The target is a PqqD family protein from an archaeon, and the binder is a nanobody; residues are numbered sequentially along each chain.

Target sequence: MLIPDDKIPVRLPVKWYFDDNIPNIIIIEYEKKFSKIESFLSKLLKSPTSVKRTLDVMNSRLWFLMDGNNNFSDIIDMMESEFKEDIIPSKQRITTSIMNFIELRLVTLLTKSEELCWSIEPFKIPNS

Starting binder sequence: QVKLQESGGGLVQPGESLTLSCAVSVRGTKFNDMGWYRQAPGKQREMVASIAFFGKTNYLDSVKGRFTVSRDNTKNTVKLQMNSLKPEDTAIYYCNAQRYKGGRLLDYWGQGTQVTVSS

Computed backbone of the complex, before any changes:
Amino acid sequence: MLIPDDKIPVRLPVKWYFDDNIPNIIIIEYEKKFSKIESFLSKLLKSPTSVKRTLDVMNSRLWFLMDGNNNFSDIIDMMESEFKEDIIPSKQRITTSIMNFIELRLVTLLTKSEELCWSIEPFKIPNS
Amino acid sequence: QVKLQESGGGLVQPGESLTLSCAVSVRGTKFNDMGWYRQAPGKQREMVASIAFFGKTNYLDSVKGRFTVSRDNTKNTVKLQMNSLKPEDTAIYYCNAQRYKGGRLLDYWGQGTQVTVSS
């Protein structure tokens, strides 16, 4: 469970936006990971397969920092500066959060920032 | 390149108010602390107000209760509301933003805006 210091965690082009009520808090909409039986039942019942999640303060900040311009060590430094004692043990907790995001297909790791070829911007509804 | 541009300085009478604004050329979400420093002639630059990403503030003791710093990370702005201004508040005010890169804390500075409180 290690992320090399020079890897660049980055948001994938998923639907996310700012919470209307709490400044700097992030909401993400993502698809649930279903077992074969759950996937079959979801299709049979025509039920929604997506989840709306409000990130907590620490994960909202982490989400902003994963913009393709920060390697893992820079992210650690910025998170430790922001949260101090509240994030200790910082490297372990941040790694766990990033790995959870990767498992949910919300984040990936780049070797170079130039590999970023998708939008990392929040969702916007076009004006009519 | 990161550019910070202050506005709102000027000449005022004691007891009056000014609002300083700082426009940032990149997303404010790139920075940890942002805020305002000031430097009077012959003195060292001093922190006046700082504001963390989520809004926790720190103030120089002599300005507490009179100055309010605010930050809008979506509009890339930092503001300083200065009330009950005193002659000792006369200084060049600088916008500041900080982030970590390559294991070092980097500071970004604006050009400064003059605030003069006449007696």

All structures and effects described here come from computation on modelled interfaces; none has been measured in an experiment.

## Variant 1: F31→W and F53→W

This variant swaps two phenylalanines for tryptophan, F31→W in CDR1 and F53→W in CDR2. It ranks far lower than the starting design. Both new side chains keep the listed contacts of the old ones: position 31 a backbone hydrogen bond to target R61, position 53 a backbone hydrogen bond to target N24 and packing against N24, R61 and F64. The losses fall nearby, where binder T29 gives up its contacts with R61 and F64, and N32 its hydrogen bond to R61. The bulkier rings may disturb these neighbors, but the two mutations cannot be separated.

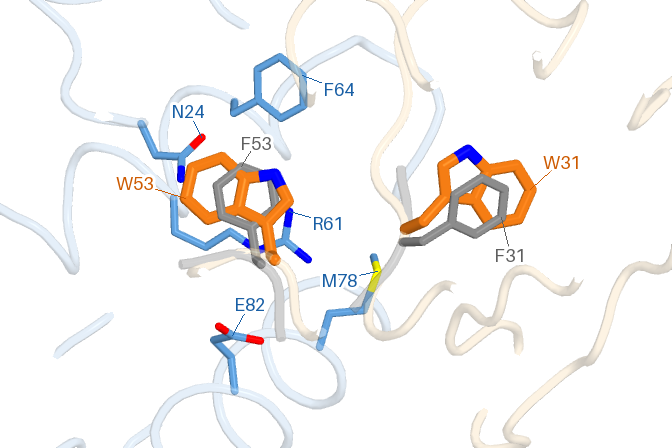
Close-up of F31→W and F53→W, with the old side chains in gray, the new ones in orange and target residues including N24, R61 and F64 in blue. The close-ups each come from a single predicted structure, whose polar contacts are dashed; the text counts only contacts that most of the models share.

## Variant 2: F53→V and T29→S

The mutations are F53→V in CDR2 and T29→S in CDR1. Together they bring a large predicted loss, and the model no longer places the binder reliably. In the starting design, F53 lies against target N24, R61 and F64, while T29 touches F64 and makes a backbone hydrogen bond to R61. Both replacements are smaller, so reduced contact with F64 is a plausible cause, though neither mutation can be blamed alone.

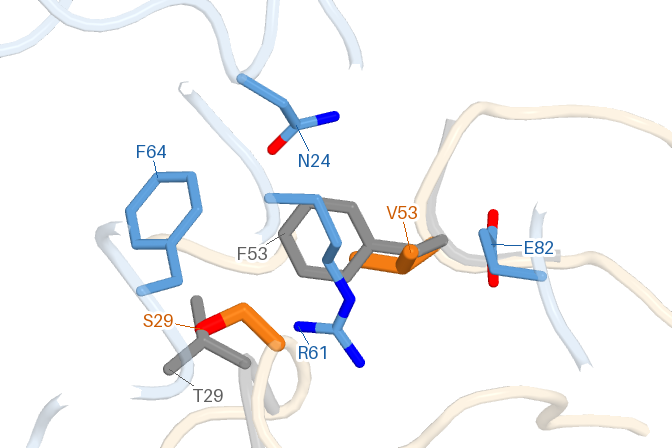
Close-up of F53→V and T29→S, laid onto the earlier design's pose, near target N24, R61 and F64.

## Variant 3: N32→Y

A single CDR1 mutation, N32→Y, is tested here. It is predicted to weaken binding severely, with no dependable pose. The asparagine it replaces is busy: its side chain hydrogen-bonds to target R61, S81 and the backbone of M78, and also rests against M78. Tyrosine is much larger and lacks asparagine's amide group, so it probably cannot stand in for that compact polar network.

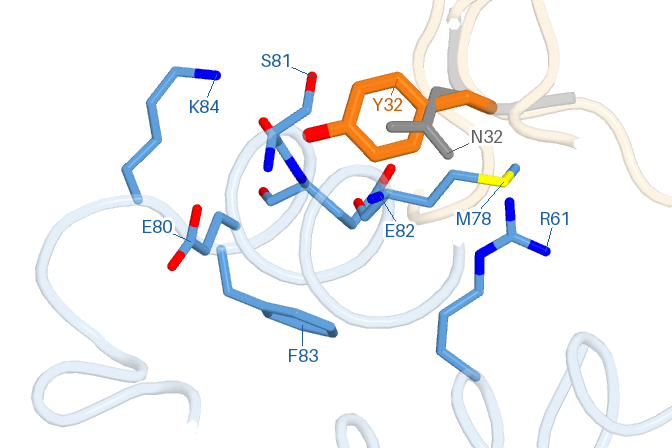
Close-up of N32→Y, laid onto the earlier design's pose, with target R61, M78 and S81 among the residues drawn.

## Variant 4: F31→I and G103→S

This variant combines F31→I in CDR1 with G103→S in CDR3. It ranks far lower than the current lead, and its binding mode is uncertain. F31 reaches target R61 through its backbone, and G103 only grazes D74 and D77. Those modest contacts do not explain so large a drop, and the pair leaves open which mutation matters more.

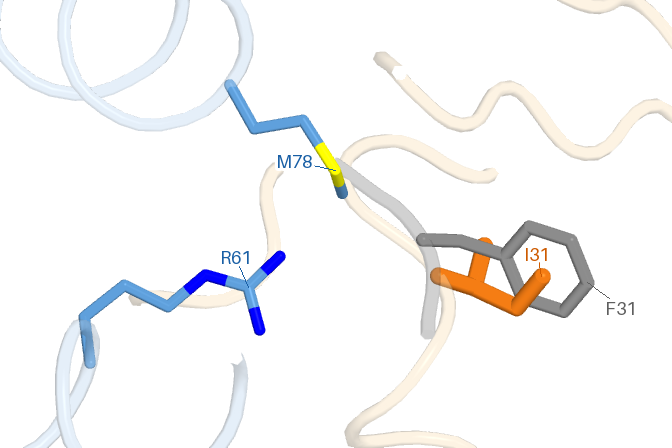
Close-up of F31→I, laid onto the earlier design's pose, near target R61 and M78.

## Variant 5: K30→D and A52→R

Here K30→D in CDR1 is paired with A52→R in CDR2. The pair is predicted to bind better than the starting design, so both mutations carry forward. Position 30 alone does not show why: K30 forms a salt bridge with target D67, whereas D30 sets a like charge beside it. At position 52, alanine has only marginal contact with E82; arginine hydrogen-bonds to the E82 backbone but sits near the like-charged K84. Elsewhere, binder K101 gains a salt bridge with D74, and N32 loses its hydrogen bond to S81. The new polar contacts may outweigh the unfavorable charges, but the gain belongs to the pair.

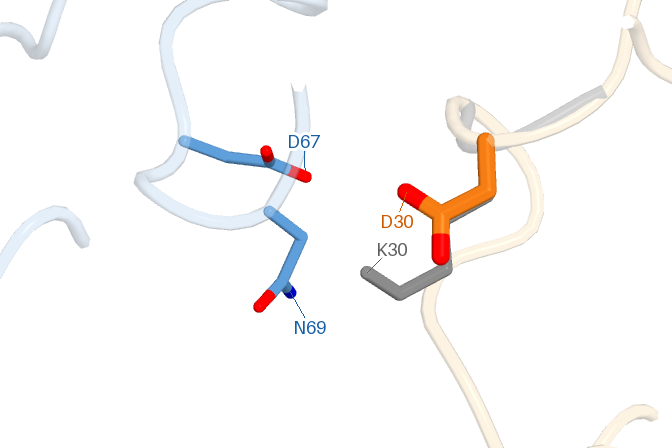
Close-up of K30→D beside target D67 and N69.

## Variant 6: F53→E

The mutation F53→E returns to CDR2. It is predicted to destabilize the complex greatly, leaving no trustworthy placement. F53 is a greasy aromatic side chain set against target N24, R61 and F64. Glutamate could in principle attract R61, but its charge is a poor match for F64, and losing the aromatic surface there is the likely cost.

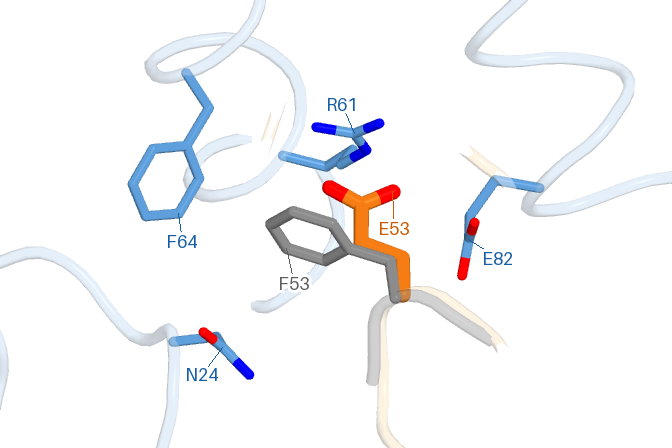
Close-up of F53→E, laid onto the earlier design's pose, near target N24, R61, F64 and E82.

## Variant 7: R52→P

This variant changes only the recently introduced CDR2 arginine, R52→P. It ranks higher, a plain predicted gain, and becomes the current lead with D30 and P52. Proline makes no lasting contact with the target, so the hydrogen bond to the E82 backbone disappears, but so does the like charge near K84. Relief from that repulsion may contribute. Around it, D30 gains hydrogen bonds to target N69 and N70, and F54 trades F83 for I25. K101 loses its contacts with N69 and D74, so the improvement comes despite some losses.

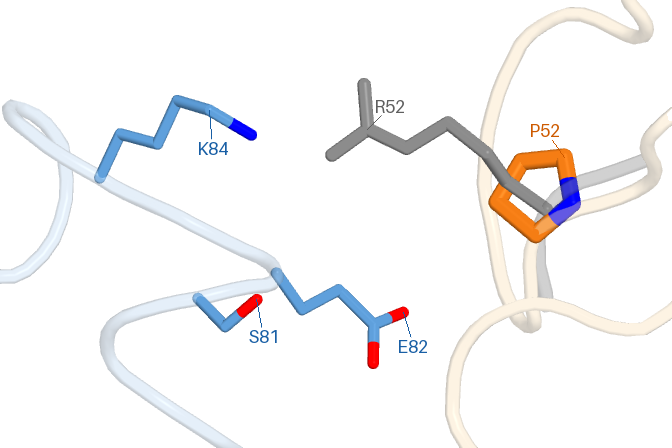
Close-up of R52→P near target S81, E82 and K84.

## Variant 8: F53→L and K101→R

F53→L in CDR2 is joined by K101→R in CDR3. The result is a large predicted loss, with no clear pose. F53 still covers target N24, R61 and F64 in the current lead, while K101 has only slight contact with D74. Leucine is greasy but not aromatic, which may matter beside F64; the arginine keeps the positive charge, yet its share of the loss is unknown.

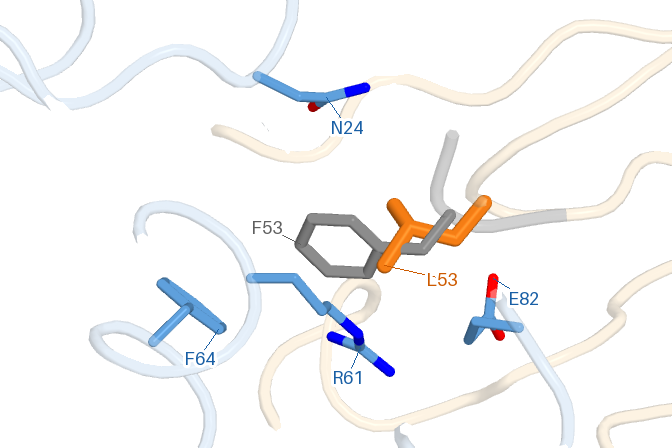
Close-up of F53→L near target N24, R61, F64 and E82.

## Variant 9: F54→Y and F31→R

The two mutations are F54→Y in CDR2 and F31→R in CDR1. This variant is predicted to bind far worse, and its pose cannot be trusted. F54 nestles among target N24, I25, V57, S60 and R61 and makes a backbone hydrogen bond to E82; F31 makes a backbone hydrogen bond to R61. Arginine at 31 would bring a positive charge toward R61, a possible source of repulsion. Whether tyrosine at 54 also hurts cannot be told.

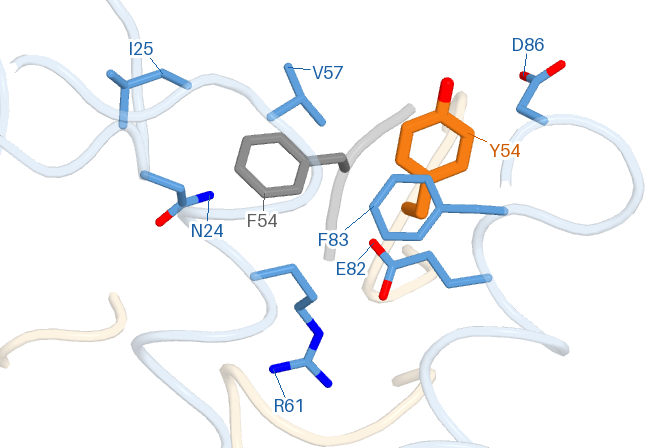
Close-up of F54→Y, laid onto the earlier design's pose, with target N24, I25, V57 and R61 among the residues drawn.

## Variant 10: F53→T

Only one CDR2 residue changes, F53→T. The complex is predicted to be strongly destabilized. Threonine still touches target N24 and R61 and adds a backbone hydrogen bond to N24, but contact with F64 is gone. K101 regains its contacts with N69 and D74, while R27 no longer touches D67 and D30 loses its hydrogen bond to N69. A small, partly polar side chain probably cannot replace the phenylalanine's aromatic surface.

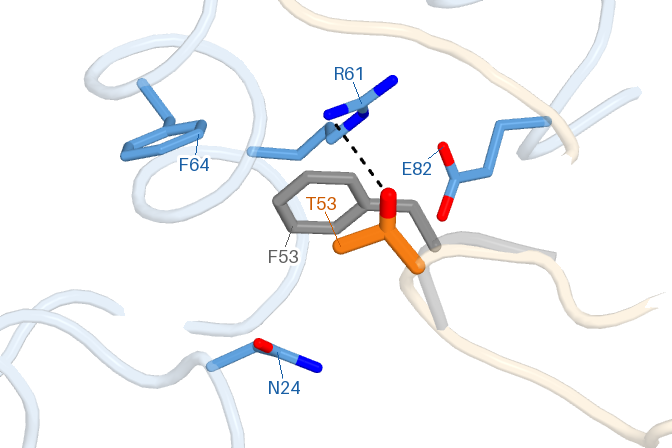
Close-up of F53→T near target N24, R61, F64 and E82.

## Variant 11: T29→W

At CDR1, the mutation is T29→W. It ranks about level with the current lead and is not carried forward. Tryptophan keeps the backbone hydrogen bond to target R61 and the contact with F64, and adds a hydrogen bond to D67. Meanwhile R27 loses its contact with D67, along with its like-charge proximity to R11. These changes may roughly cancel, so this position appears to tolerate a large aromatic residue.

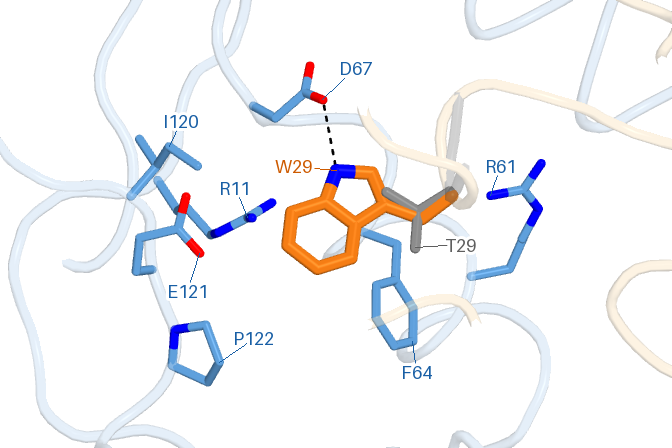
Close-up of T29→W, with target R61, F64 and D67 among the residues drawn.

## Variant 12: D30→L and N32→V

Two polar CDR1 residues become greasy: D30→L and N32→V. Predicted binding falls sharply, and the model finds no convincing pose. D30 hydrogen-bonds to target N69 and N70 despite lying near D67, while N32 hydrogen-bonds to R61 and the M78 backbone. Neither leucine nor valine has a side chain that can form such bonds, which likely explains much of the combined loss.

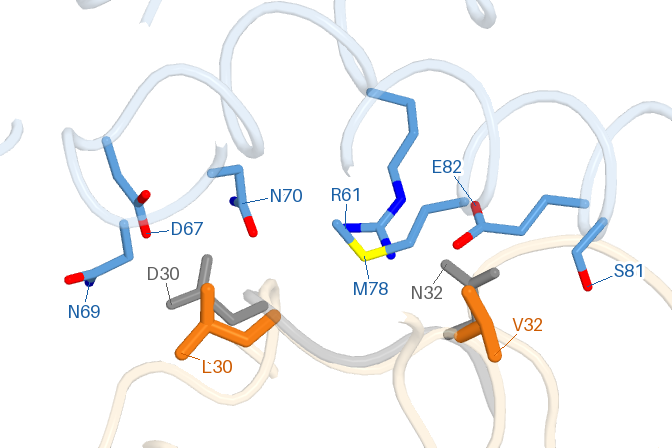
Close-up of D30→L and N32→V, with target R61, N69, N70 and M78 among the residues drawn.

## Variant 13: D30→E and R27→K

Both CDR1 mutations preserve charge: D30→E and R27→K. The variant still ranks lower than the current lead, a plain predicted loss. K27 retains the salt bridge with target E121 but loses contact with D67 and I120. E30 keeps its hydrogen bond to N70, not the one to N69, and remains near the like-charged D67. Side-chain size and shape seem to matter here as well as charge, though the two effects are not separated.

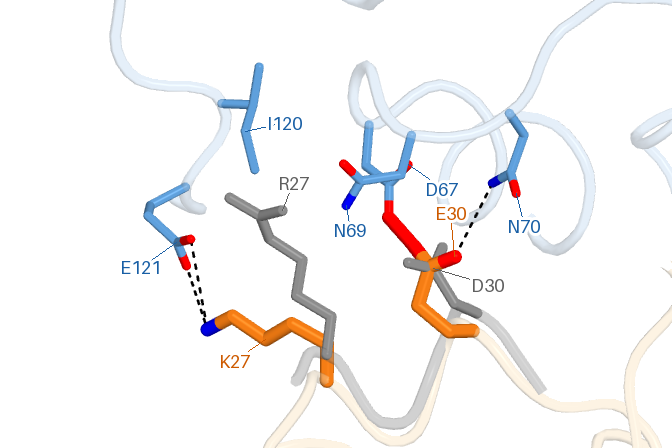
Close-up of D30→E and R27→K near target D67, N69, N70, I120 and E121.

## Variant 14: R99→I

The CDR3 mutation R99→I stands alone. It is predicted to weaken binding greatly, without a reliable pose. R99 forms a salt bridge with target D74, hydrogen-bonds to N70 and lies against M78. Isoleucine might still meet M78, but it has neither the charge nor the polarity for the other two contacts, a likely reason for the drop.

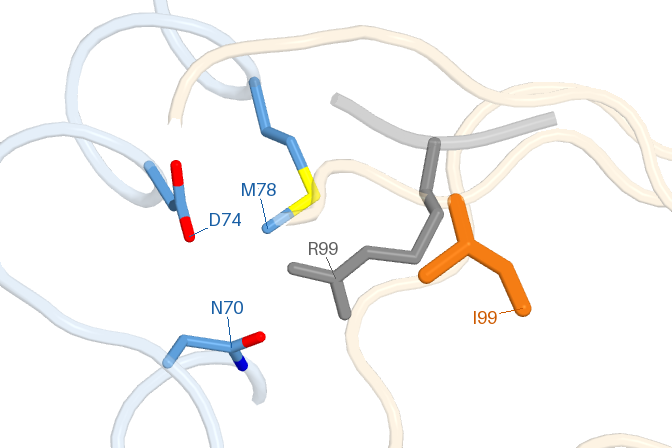
Close-up of R99→I, laid onto the earlier design's pose, near target N70, D74 and M78.

## Variant 15: F53→H

In CDR2, F53→H exchanges one aromatic ring for a more polar one. It is predicted to bind worse, though not drastically so. Histidine hydrogen-bonds to target R61, touches R61 and E82, and gains backbone hydrogen bonds to N24 and E82. It loses contact with F64, however. The added polar contacts apparently do not repay the lost greasy one.

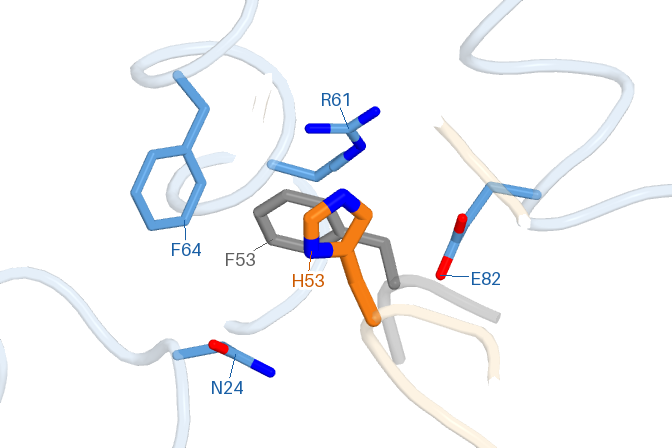
Close-up of F53→H near target N24, R61, F64 and E82.

## Variant 16: G102→P

This variant carries G102→P in CDR3. A large predicted loss follows, and the pose becomes unclear. G102 serves the interface through a backbone hydrogen bond to target D74. Proline's rigid ring restricts the backbone, so it probably does not suit a position that works this way.

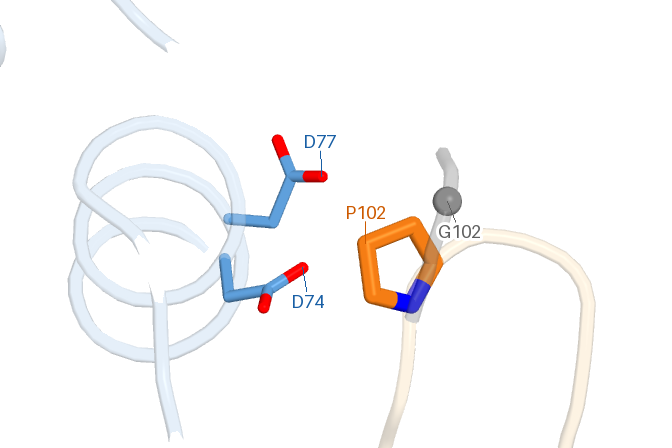
Close-up of G102→P near target D74 and D77.

## Variant 17: G103→A and D30→R

G103→A in CDR3 accompanies D30→R in CDR1. Together they rank far lower, again with no dependable pose. G103 has only faint contact with target D74 and D77, while D30 hydrogen-bonds to N69 and N70. Arginine might be expected to attract nearby D67, so charge alone does not explain the result, and the two mutations remain entangled.

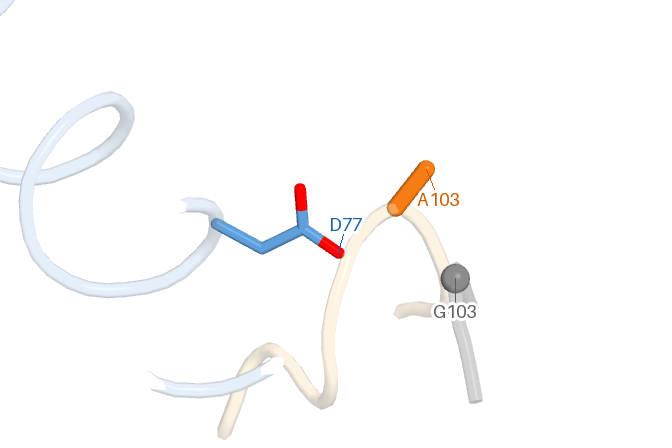
Close-up of G103→A, laid onto the earlier design's pose, near target D77.

## Variant 18: Y100→G

The mutation Y100→G removes a large CDR3 side chain. The complex is predicted to be less stable, a plain loss. Y100 spreads over target D77, M78 and S81, whereas glycine leaves only traces of those contacts. Nearby, N32 trades R61 for E82, G102 shifts its backbone hydrogen bond from D74 to D77, and D30 loses N69. The missing aromatic bulk is the likeliest cause.

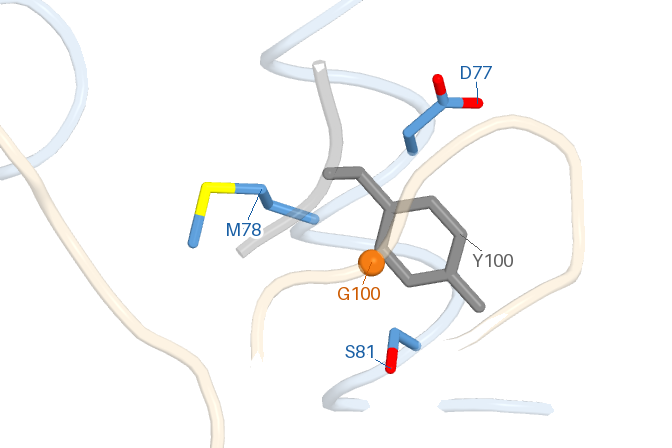
Close-up of Y100→G near target D77, M78 and S81.

## Final design

The best design overall is the lead set by variant 7. It differs from the start by K30→D and A52→P, and is predicted to bind far better.

Final binder sequence: QVKLQESGGGLVQPGESLTLSCAVSVRGTDFNDMGWYRQAPGKQREMVASIPFFGKTNYLDSVKGRFTVSRDNTKNTVKLQMNSLKPEDTAIYYCNAQRYKGGRLLDYWGQGTQVTVSS

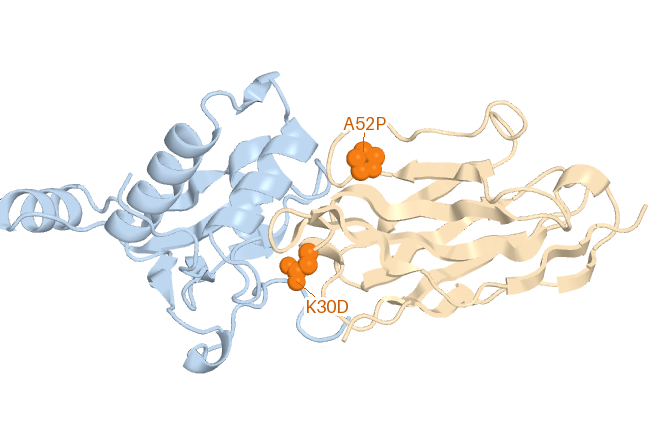
The whole final complex, with the target in pale blue, the binder in pale orange and the side chains that differ from the start as orange spheres.

## What this target wants from a binder

The predictions favor phenylalanine at position 53, against target N24, R61 and F64. Threonine, glutamate and histidine each rank lower alone; valine, leucine and tryptophan do so only in pairs. Position 32 favors asparagine, whose compact polar side chain serves R61 and M78; tyrosine fails alone, valine in a pair.

In CDR3, R99 supplies positive charge for D74 and polarity for N70, Y100 gives aromatic cover over D77, M78 and S81, and G102 should stay free of proline. Position 30 favors aspartate, which reaches N69 and N70, although every test there came with a second mutation. Proline is preferred to arginine at 52, perhaps because it avoids positive charge near K84. Position 29 accepts threonine or tryptophan.

Evidence is weaker for F31, F54, R27, K101 and G103, which changed only in company; keeping them is the cautious choice. Above all, the predictions advise against losing aromatic surface near F64, or polar side chains near R61, N70 and D74.